Tuning a minibinder against a Bet v I family protein

A tyrosine sits on one of the target's helices, offering an aromatic ring and a hydroxyl amid leucines and valines. It belongs to a Bet v I/Major latex protein domain-containing protein from Poales, and the sequence shown may be just one domain of it.

Target: MEGSLCHEFQTDLPASDVWEVYGSLALGELVPQLLPQVLSKVELVEGDGGAGTVLRVTFPPTGTSGPASYKEKFTVIDNEKYIKEATVIEGGFLDLGFQKYIVRLEIVRQEDGTTIIK

Starting minibinder, 93 residues: SPKTPEEASIEALESLLKKFPNSKIVRKRLEIAKSGDFEGVLKIEEFSKDDEEDEEERIIALIILFTLERIYAYYNVLGGDAANSTYSYRRNN

The two are predicted to dock like this:
Amino acid sequence: MEGSLCHEFQTDLPASDVWEVYGSLALGELVPQLLPQVLSKVELVEGDGGAGTVLRVTFPPTGTSGPASYKEKFTVIDNEKYIKEATVIEGGFLDLGFQKYIVRLEIVRQEDGTTIIK
Amino acid sequence: SPKTPEEASIEALESLLKKFPNSKIVRKRLEIAKSGDFEGVLKIEEFSKDDEEDEEERIIALIILFTLERIYAYYNVLGGDAANSTYSYRRNN
């Protein structure tokens, strides 16, 4: 079974400002600091934020059977088109039986200067 | 019963407000979420250009968006119910 869940956000922020955060290592540095109840830890395993970067993401202990941690690889970083794909390569949803789990982001500049994050 | 994505979103925004008690963006989003307009929470409203925009508030806005999107995606993937998300997956069996 193969599925895709899609969601779009709209923001008045310029697309380049959005990409500066979402297309870099900034999220992995900030989210565990600000919201440790969402992500306990993010470690840079390999790379510098470009394509080929590997992160280890650790979830907070919940006492449930959910995943404890996973590794993701930035399989696509396109700084011109503002496209990022992060592919789970170890743990996480793969331990729950998923064969493939990819998070794709695309930052789209609108003509009115607003941004869609898809 | 399990926590709803709406309840999880309010908890995250409350945690951010404790860290940034003077953030207009966090306070506004928390008010929208508590009013029950969770579609409005997912849409970032910019403050007036006359409000001094700084890098911290910009980053906070993007962290809120990322966090809320992750909360909704998490509940939708594990719950099995359809909702919009930026994730792709393939499951065995």

Every structure and outcome here is a model's prediction, and none comes from an experiment.

The starting binder lays its third helix against the target's Tyr22 and nearby hydrophobic residues, while its terminal strand pairs with the target's strands. Each trial mutates the baseline, the best design so far. Residues belong to the binder unless marked as the target's.

1. Had the binder carried Ser15Tyr/Leu16Trp/Tyr87Val, would it hold the target more firmly? No, far less firmly, by prediction. In the baseline, Ser15 hydrogen-bonds to target Gln37, Leu16 rests on target Leu35, and Tyr87 lies against target Tyr101 and Val103. Two large rings may crowd the first helix, but the variant has no reliable pose in which to check this.

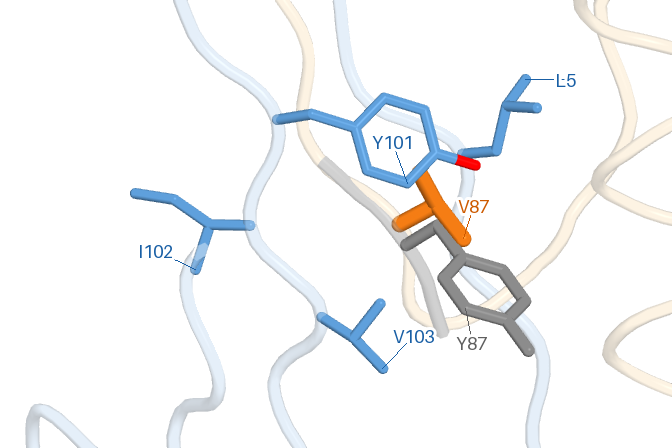
Tyr87Val near target Leu5, Tyr101, Ile102 and Val103, with the old side chain gray, the new one orange and target residues blue. Only one of the repeated predictions is pictured each time, with dashes for its possible hydrogen bonds; the description keeps to bonds found in a majority of the models.

2. Should we expect Ile63Val/Phe66Tyr/Tyr89Thr to boost binding? No, expect no real change. The smaller Val63 keeps target Leu30 and Leu34 and adds Val31. Tyr66 stays on target Tyr22 and Leu27 but loses Val31 and the backbone hydrogen bond to Tyr22. Thr89 gives up the old strand pairing and ring contacts, while the pose shifts and Glu69 meets target His7. The rearrangement may offset the losses.

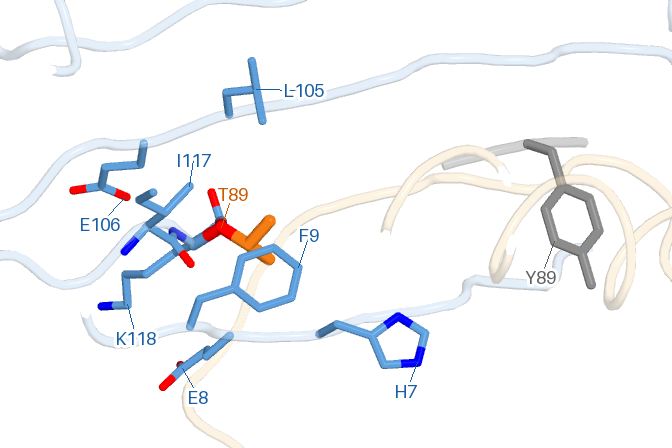
Tyr89Thr near target His7, Phe9, Leu105 and Ile117, with the old binder laid onto the new pose.

3. Give a verdict on Leu42Val/Glu46Phe: tighter, looser or the same? About the same, the model predicts. Residue 42, which only grazed target His7, now pairs its backbone with target Glu8 and Gln10 and touches Phe9. Phe46 reaches target Asp12 and Leu13, where the glutamate had no lasting partner. Ile63 slips off target Leu34, however, and the added loop contacts bring no net gain.

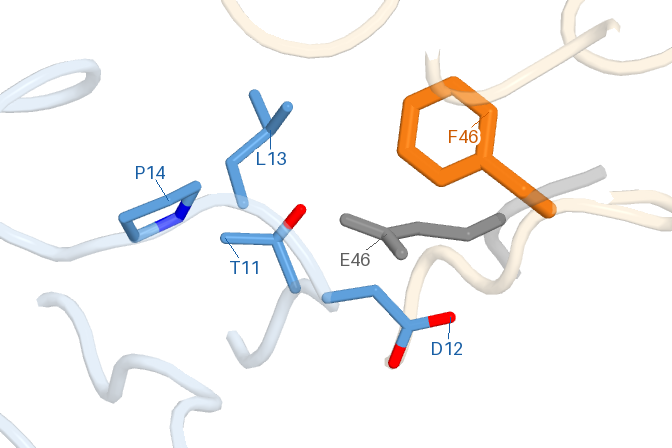
Glu46Phe near target Thr11, Asp12, Leu13 and Pro14.

4. Should Phe66Tyr/Arg91His be avoided? Not necessarily, since the pair is predicted to be neutral. Tyr66 keeps target Leu27 and Val31 but leaves Tyr22. His91 loses the arginine's backbone pairing with target Met1 and its contact with Phe98, while Ser88 pairs with target Gly3. Position 66 appears to tolerate a hydroxyl on its ring.

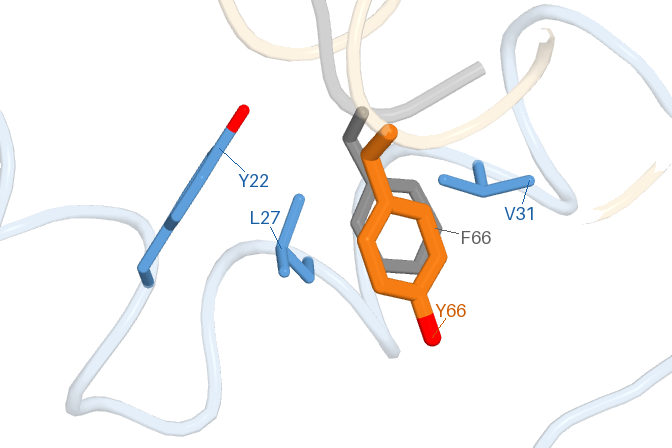
Phe66Tyr near target Tyr22, Leu27 and Val31.

5. What's the binding verdict on Leu16Tyr/Arg90Gln? Unfavorable, with weaker binding predicted. Leu16 had touched target Leu35, and Arg90 lay against target Glu2 while pairing with the backbone of Gln99 and Lys100. No dependable pose emerges. A ring at 16 is again a suspect, though removing a positive charge beside a glutamate could also matter.

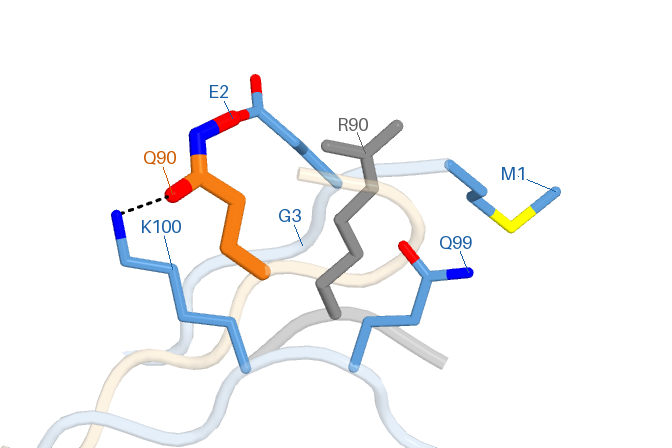
Arg90Gln near target Met1, Glu2, Gln99 and Lys100.

6. With Glu46Leu/Thr86Asn, would the binder hold on more firmly? No, the predicted grip is about as firm as before. Leu46 finds no regular partner. Asn86 trades the threonine's contacts with target Arg104 and Lys118 for a hydrogen bond to the backbone of target His7, a natural role for an amide. Elsewhere, Glu52 gains target Leu13 and Ile63 loses target Leu34, so the exchanges seem to cancel.

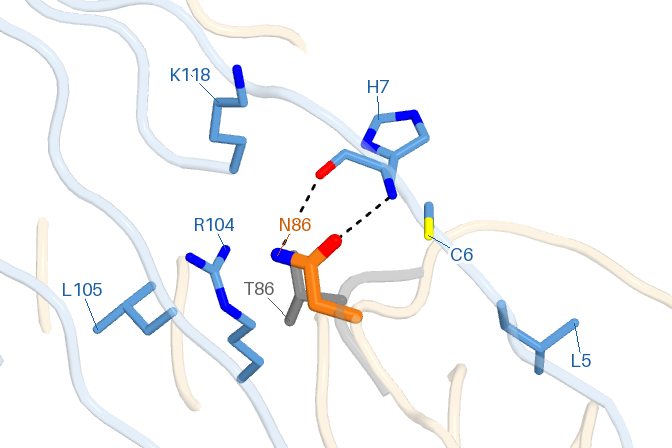
Thr86Asn near target Cys6, His7, Arg104 and Lys118.

7. Should we expect a boost from Glu53Arg/Ile63Trp/Glu69Asp? No, expect a steep decline. In the baseline, Glu53 has no settled contact and Glu69 only brushes target His7 and Phe9, whereas Ile63 sits against target Leu30 and Leu34. Since valine was tolerated at 63, tryptophan's bulk is a plausible cause, but the variant cannot be placed with confidence.

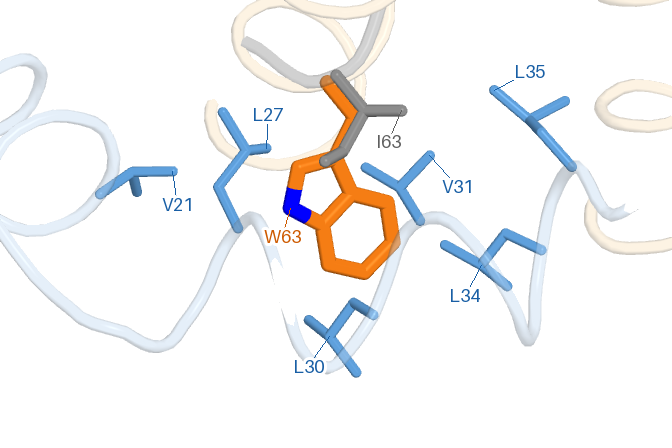
Ile63Trp near target Leu27, Leu30, Val31 and Leu34.

8. Does Ala12Leu/Arg91Asn make binding tighter, looser or the same? Looser, by prediction. Ala12 lay at the fringe of target Leu35 and Gln37, and Arg91 met target Met1 and Phe98. The new pose is uncertain. Histidine at 91 was tolerated, which casts some suspicion on changing the small alanine in the first helix, although asparagine may behave differently from histidine.

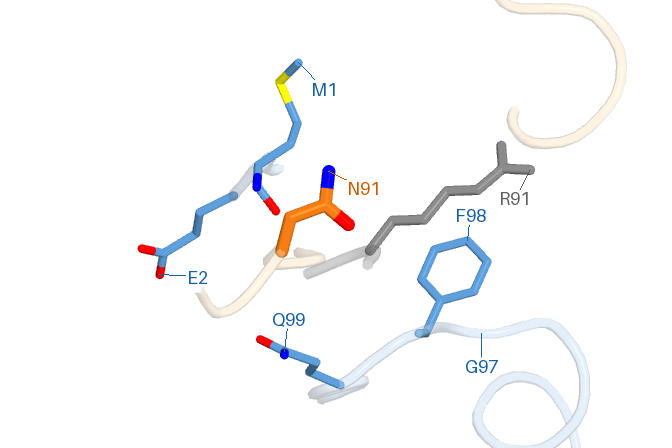
Arg91Asn near target Met1, Gly97 and Phe98, with the variant laid onto the earlier design's pose.

9. Is Glu46Met/Leu65Ile/Tyr87Val one to avoid? Not necessarily, as it is computed to be neutral. Met46 reaches target Asp12 and Leu13, and Ile65 adds target Tyr22 and Ile117 to its contact with Phe9. Val87 moves its backbone pairing from target Leu5 to Lys100 and leans on Phe98. Phe66 gains target Leu39, while Ile63 loses target Leu34. With Val87 tolerated here, the first-helix mutations become the likelier cause in trial 1.

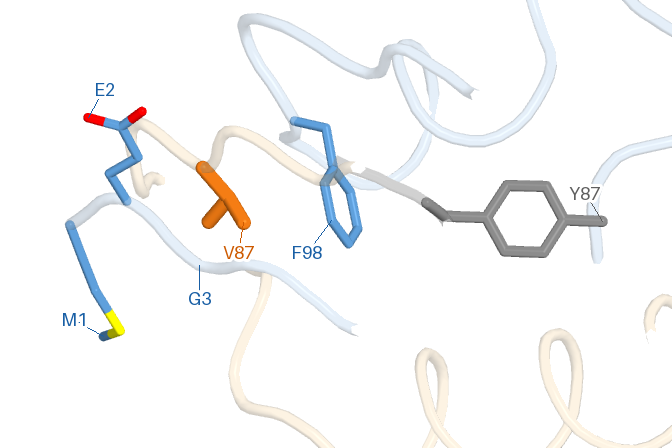
Tyr87Val near target Met1, Glu2, Gly3 and Phe98, with the old binder laid onto the new pose.

10. What's the verdict on Ala12Ser/Ala83Glu? Unfavorable: predicted binding weakens. Both alanines only skimmed the target, Ala12 at its Leu35 and Gln37, and Ala83 at its Leu5 and Cys6. Such light contacts don't explain the drop, and the variant gives no trustworthy pose. Alanine favors helices more than serine or leucine does, so the binder's own fold may be involved.

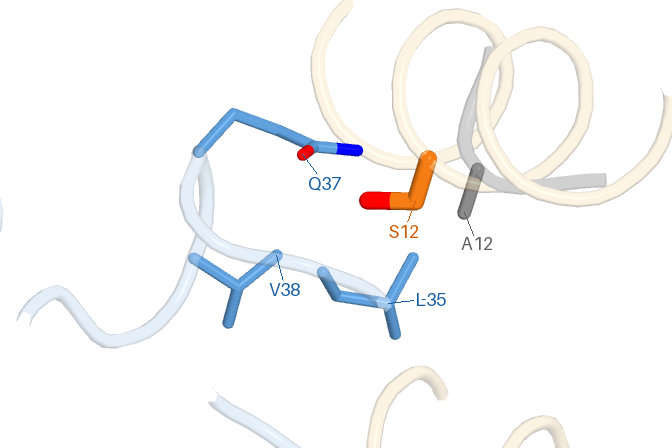
Ala12Ser near target Leu35, Gln37 and Val38.

11. Had the binder carried Phe20Tyr/Phe66Leu, would its hold be firmer? No, it is predicted to be much weaker. Phe20 had rested on target Leu34, and Phe66 spanned target Tyr22, Leu27 and Val31. Leucine is hydrophobic too, but may not fill the space that either ring covers at 66. Without a credible pose, the new hydroxyl at 20 remains equally suspect.

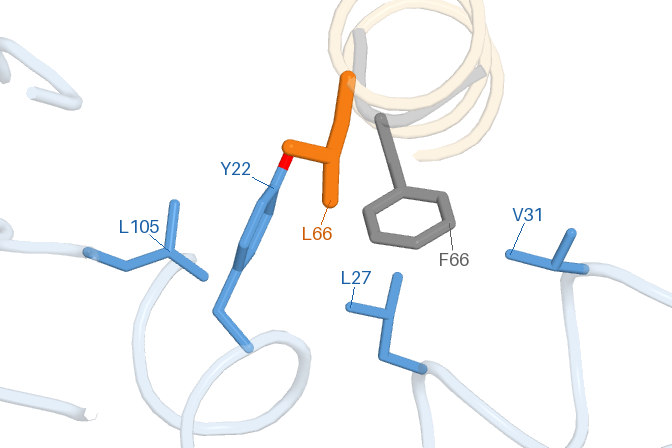
Phe66Leu near target Tyr22, Leu27, Val31 and Leu105.

12. Should we expect Leu65Tyr/Phe66Leu to strengthen binding? No, expect a decline. The pair in effect moves the ring one step along the third helix, from the patch around target Tyr22 to the position that touched target Phe9. The resulting pose is unresolved. Consecutive helical residues point about 100 degrees apart, so a ring at 65 probably cannot stand in for one at 66.

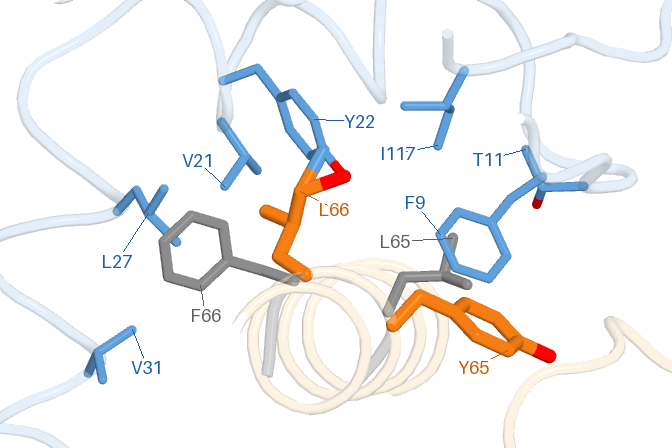
Leu65Tyr/Phe66Leu near target Phe9, Tyr22, Leu27, Val31 and Ile117.

13. Give a verdict on Leu65Arg/Asn92Thr: tighter, looser or the same? Much the same, in the model. Arg65 still lies on target Phe9, perhaps using the hydrocarbon part of its side chain as leucine did. Thr92 loses the asparagine's backbone pairing with target Gly97 and its contact with Gln99. Neither original side chain seems essential.

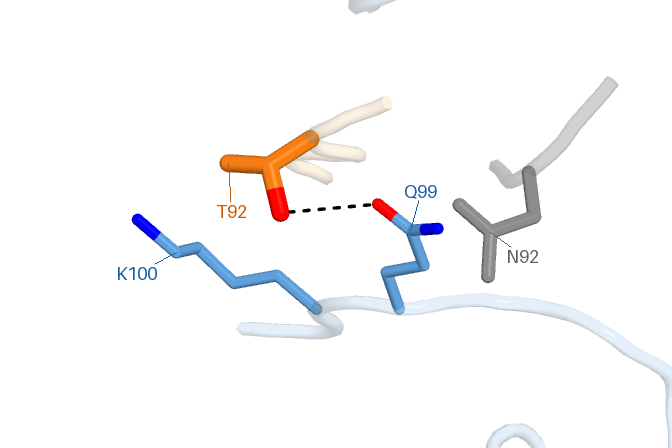
Asn92Thr near target Gln99 and Lys100, with the old binder laid onto the new pose.

14. Should Phe20Ala/Glu53Arg/Phe66Leu be avoided? Yes, predicted binding drops sharply. The mutations remove the rings that met target Leu34 and the patch around target Tyr22, and reverse a charge in a loop with no stable target contact. No convincing pose remains. Lost hydrophobic packing is a reasonable inference, though Arg53 also appeared in the steep decline of trial 7.

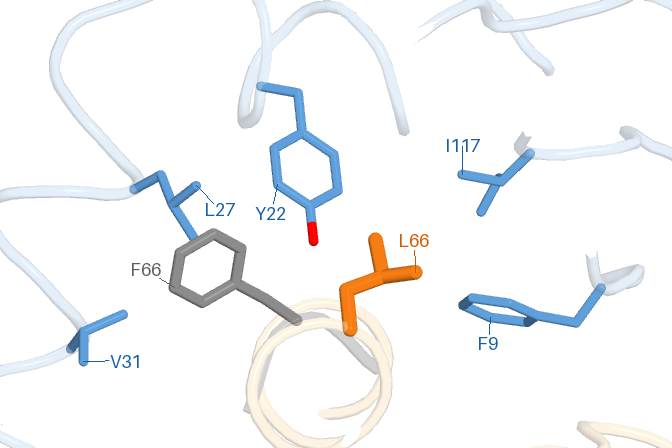
Phe66Leu near target Phe9, Tyr22, Leu27, Val31 and Ile117.

15. What's the binding verdict on Phe20Tyr/Ser85Leu? Unfavorable, with a weaker hold predicted. Phe20 had touched target Leu34, and Ser85 paired its backbone with target Cys6 and His7. A hydroxyl may sit poorly against the leucine, or a larger residue may disturb the loop leading into the strand. The pose is too uncertain to decide.

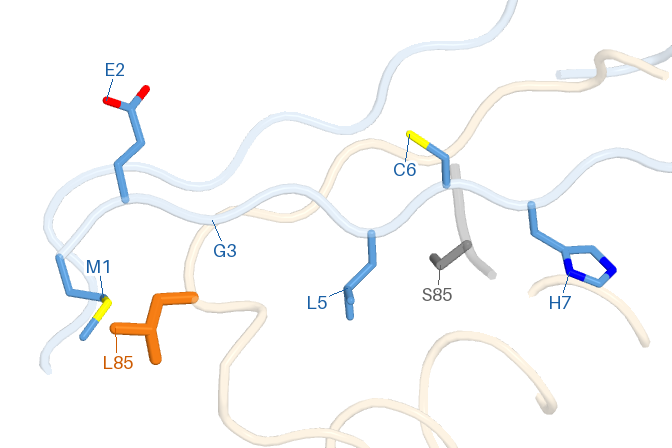
Ser85Leu near target Leu5, Cys6 and His7, with the variant laid onto the earlier design's pose.

16. With Leu16Val/Phe66Leu/Ser85Tyr, would the binder grip more firmly? No, less firmly, the model says. Valine shortens the side chain that reached target Leu35, leucine replaces the ring beside target Tyr22, and tyrosine adds bulk by target Cys6 and His7. The pose is again unreliable. Every variant with Leu66 has fared worse, which implicates it, although it never appears alone.

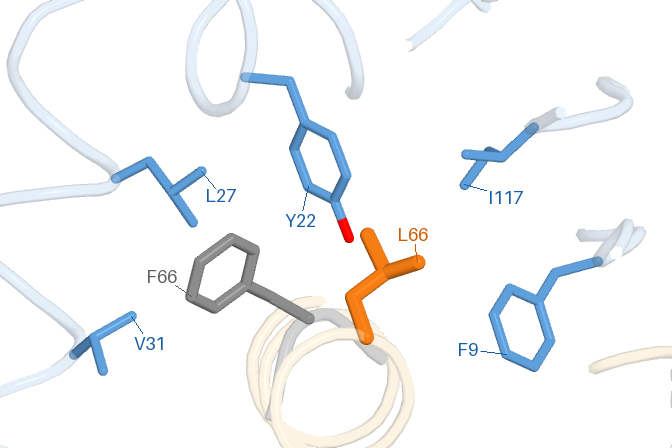
Phe66Leu near target Phe9, Tyr22, Leu27, Val31 and Ile117.

17. Should we expect Leu42Phe/Tyr74Asp to boost binding? Yes, a large boost is predicted. Where leucine only grazed target His7, Phe42 packs against both His7 and Phe9, giving those rings an aromatic partner. Asp74 touches target Phe93 and hydrogen-bonds to Tyr101, whose hydroxyl suits a carboxylate, whereas the old tyrosine had no consistent contact. Ile44 and Phe47 also gain backbone hydrogen bonds with target Asp12. The two mutations may together seat the loop and helix better, and neither can be credited alone. This design becomes the baseline.

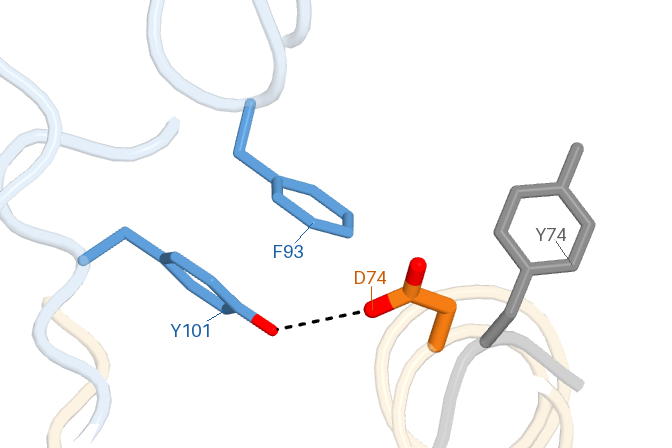
Tyr74Asp near target Phe93 and Tyr101.

18. Does Arg58Lys/Thr86Asn/Ser88Thr make binding tighter, looser or the same? Tighter, by prediction. Lys58 preserves the salt bridge to target Asp17 and the contact with Leu13, and Asn86, like the threonine before it, hardly meets the target. The baseline's strand now pairs differently from the starting design's, with residue 88 bonded to the backbone of target Met1 and Gly3. Thr88 keeps that pairing and its contact with target Glu2, exchanging a hydrogen bond to Gln99 for packing on Lys100. Arg90 switches its salt bridge from target Glu2 to Glu85 and pairs with Leu5, though it nears the like-charged Arg104. Threonine's preference for strands may help, but its effect is not isolated. All three mutations are kept.

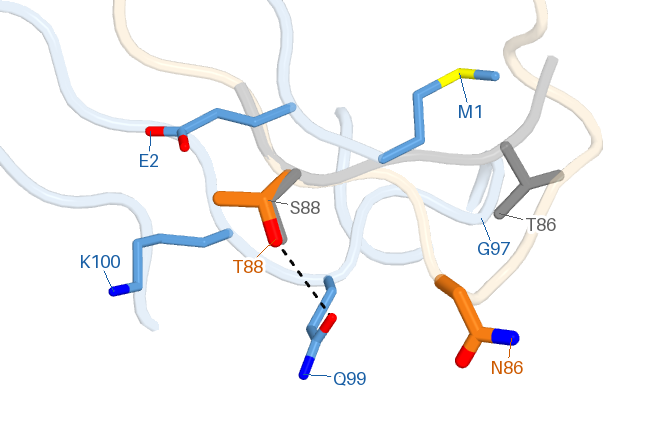
Thr86Asn/Ser88Thr near target Met1, Glu2, Gly97, Gln99 and Lys100.

The best design overall comes from trial 18 and carries Leu42Phe/Arg58Lys/Tyr74Asp/Thr86Asn/Ser88Thr. It is predicted to bind far better than the start, with a confidently modelled interface.

Final sequence: SPKTPEEASIEALESLLKKFPNSKIVRKRLEIAKSGDFEGVFKIEEFSKDDEEDEEEKIIALIILFTLERIYADYNVLGGDAANSNYTYRRNN

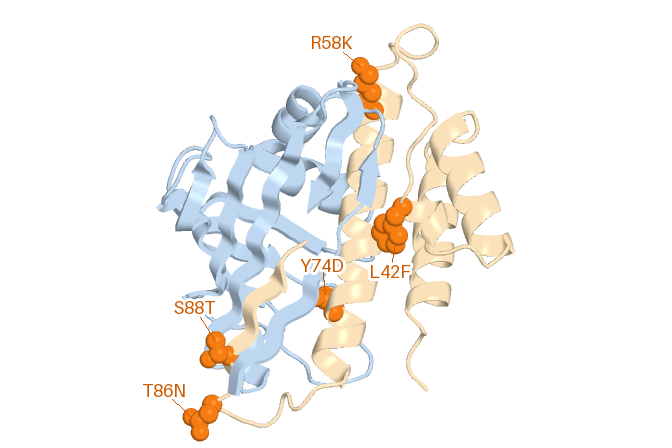
The whole final complex, with the target pale blue, the binder pale orange and side chains that differ from the start as orange spheres.

For this target, the predictions favor a hydrophobic helix face, with Leu62, a modestly sized aliphatic residue at 63 and an aromatic ring at 66, covering target Tyr22, Leu27, Leu30, Val31 and Leu34. They favor keeping Leu16 and Phe20 against target Leu34 and Leu35, and a positive charge at 58 beside target Asp17. The largest predicted gain pairs Phe42, on target His7 and Phe9, with Asp74 near target Phe93, although the aspartate's hydrogen bond to Tyr101 does not persist in the final model. The terminal strand pairs through its backbone with the target's strands, and the best design has threonine at 88. Positions 46 and 65 accept several side chains without a predicted gain.

The predictions argue against leucine at 66, tryptophan at 63, arginine at 53, bulky residues at 85, and replacing Ala12, Leu16 or Phe20. Each of these warnings rests on mutations made in combination, so none is pinned to a single residue.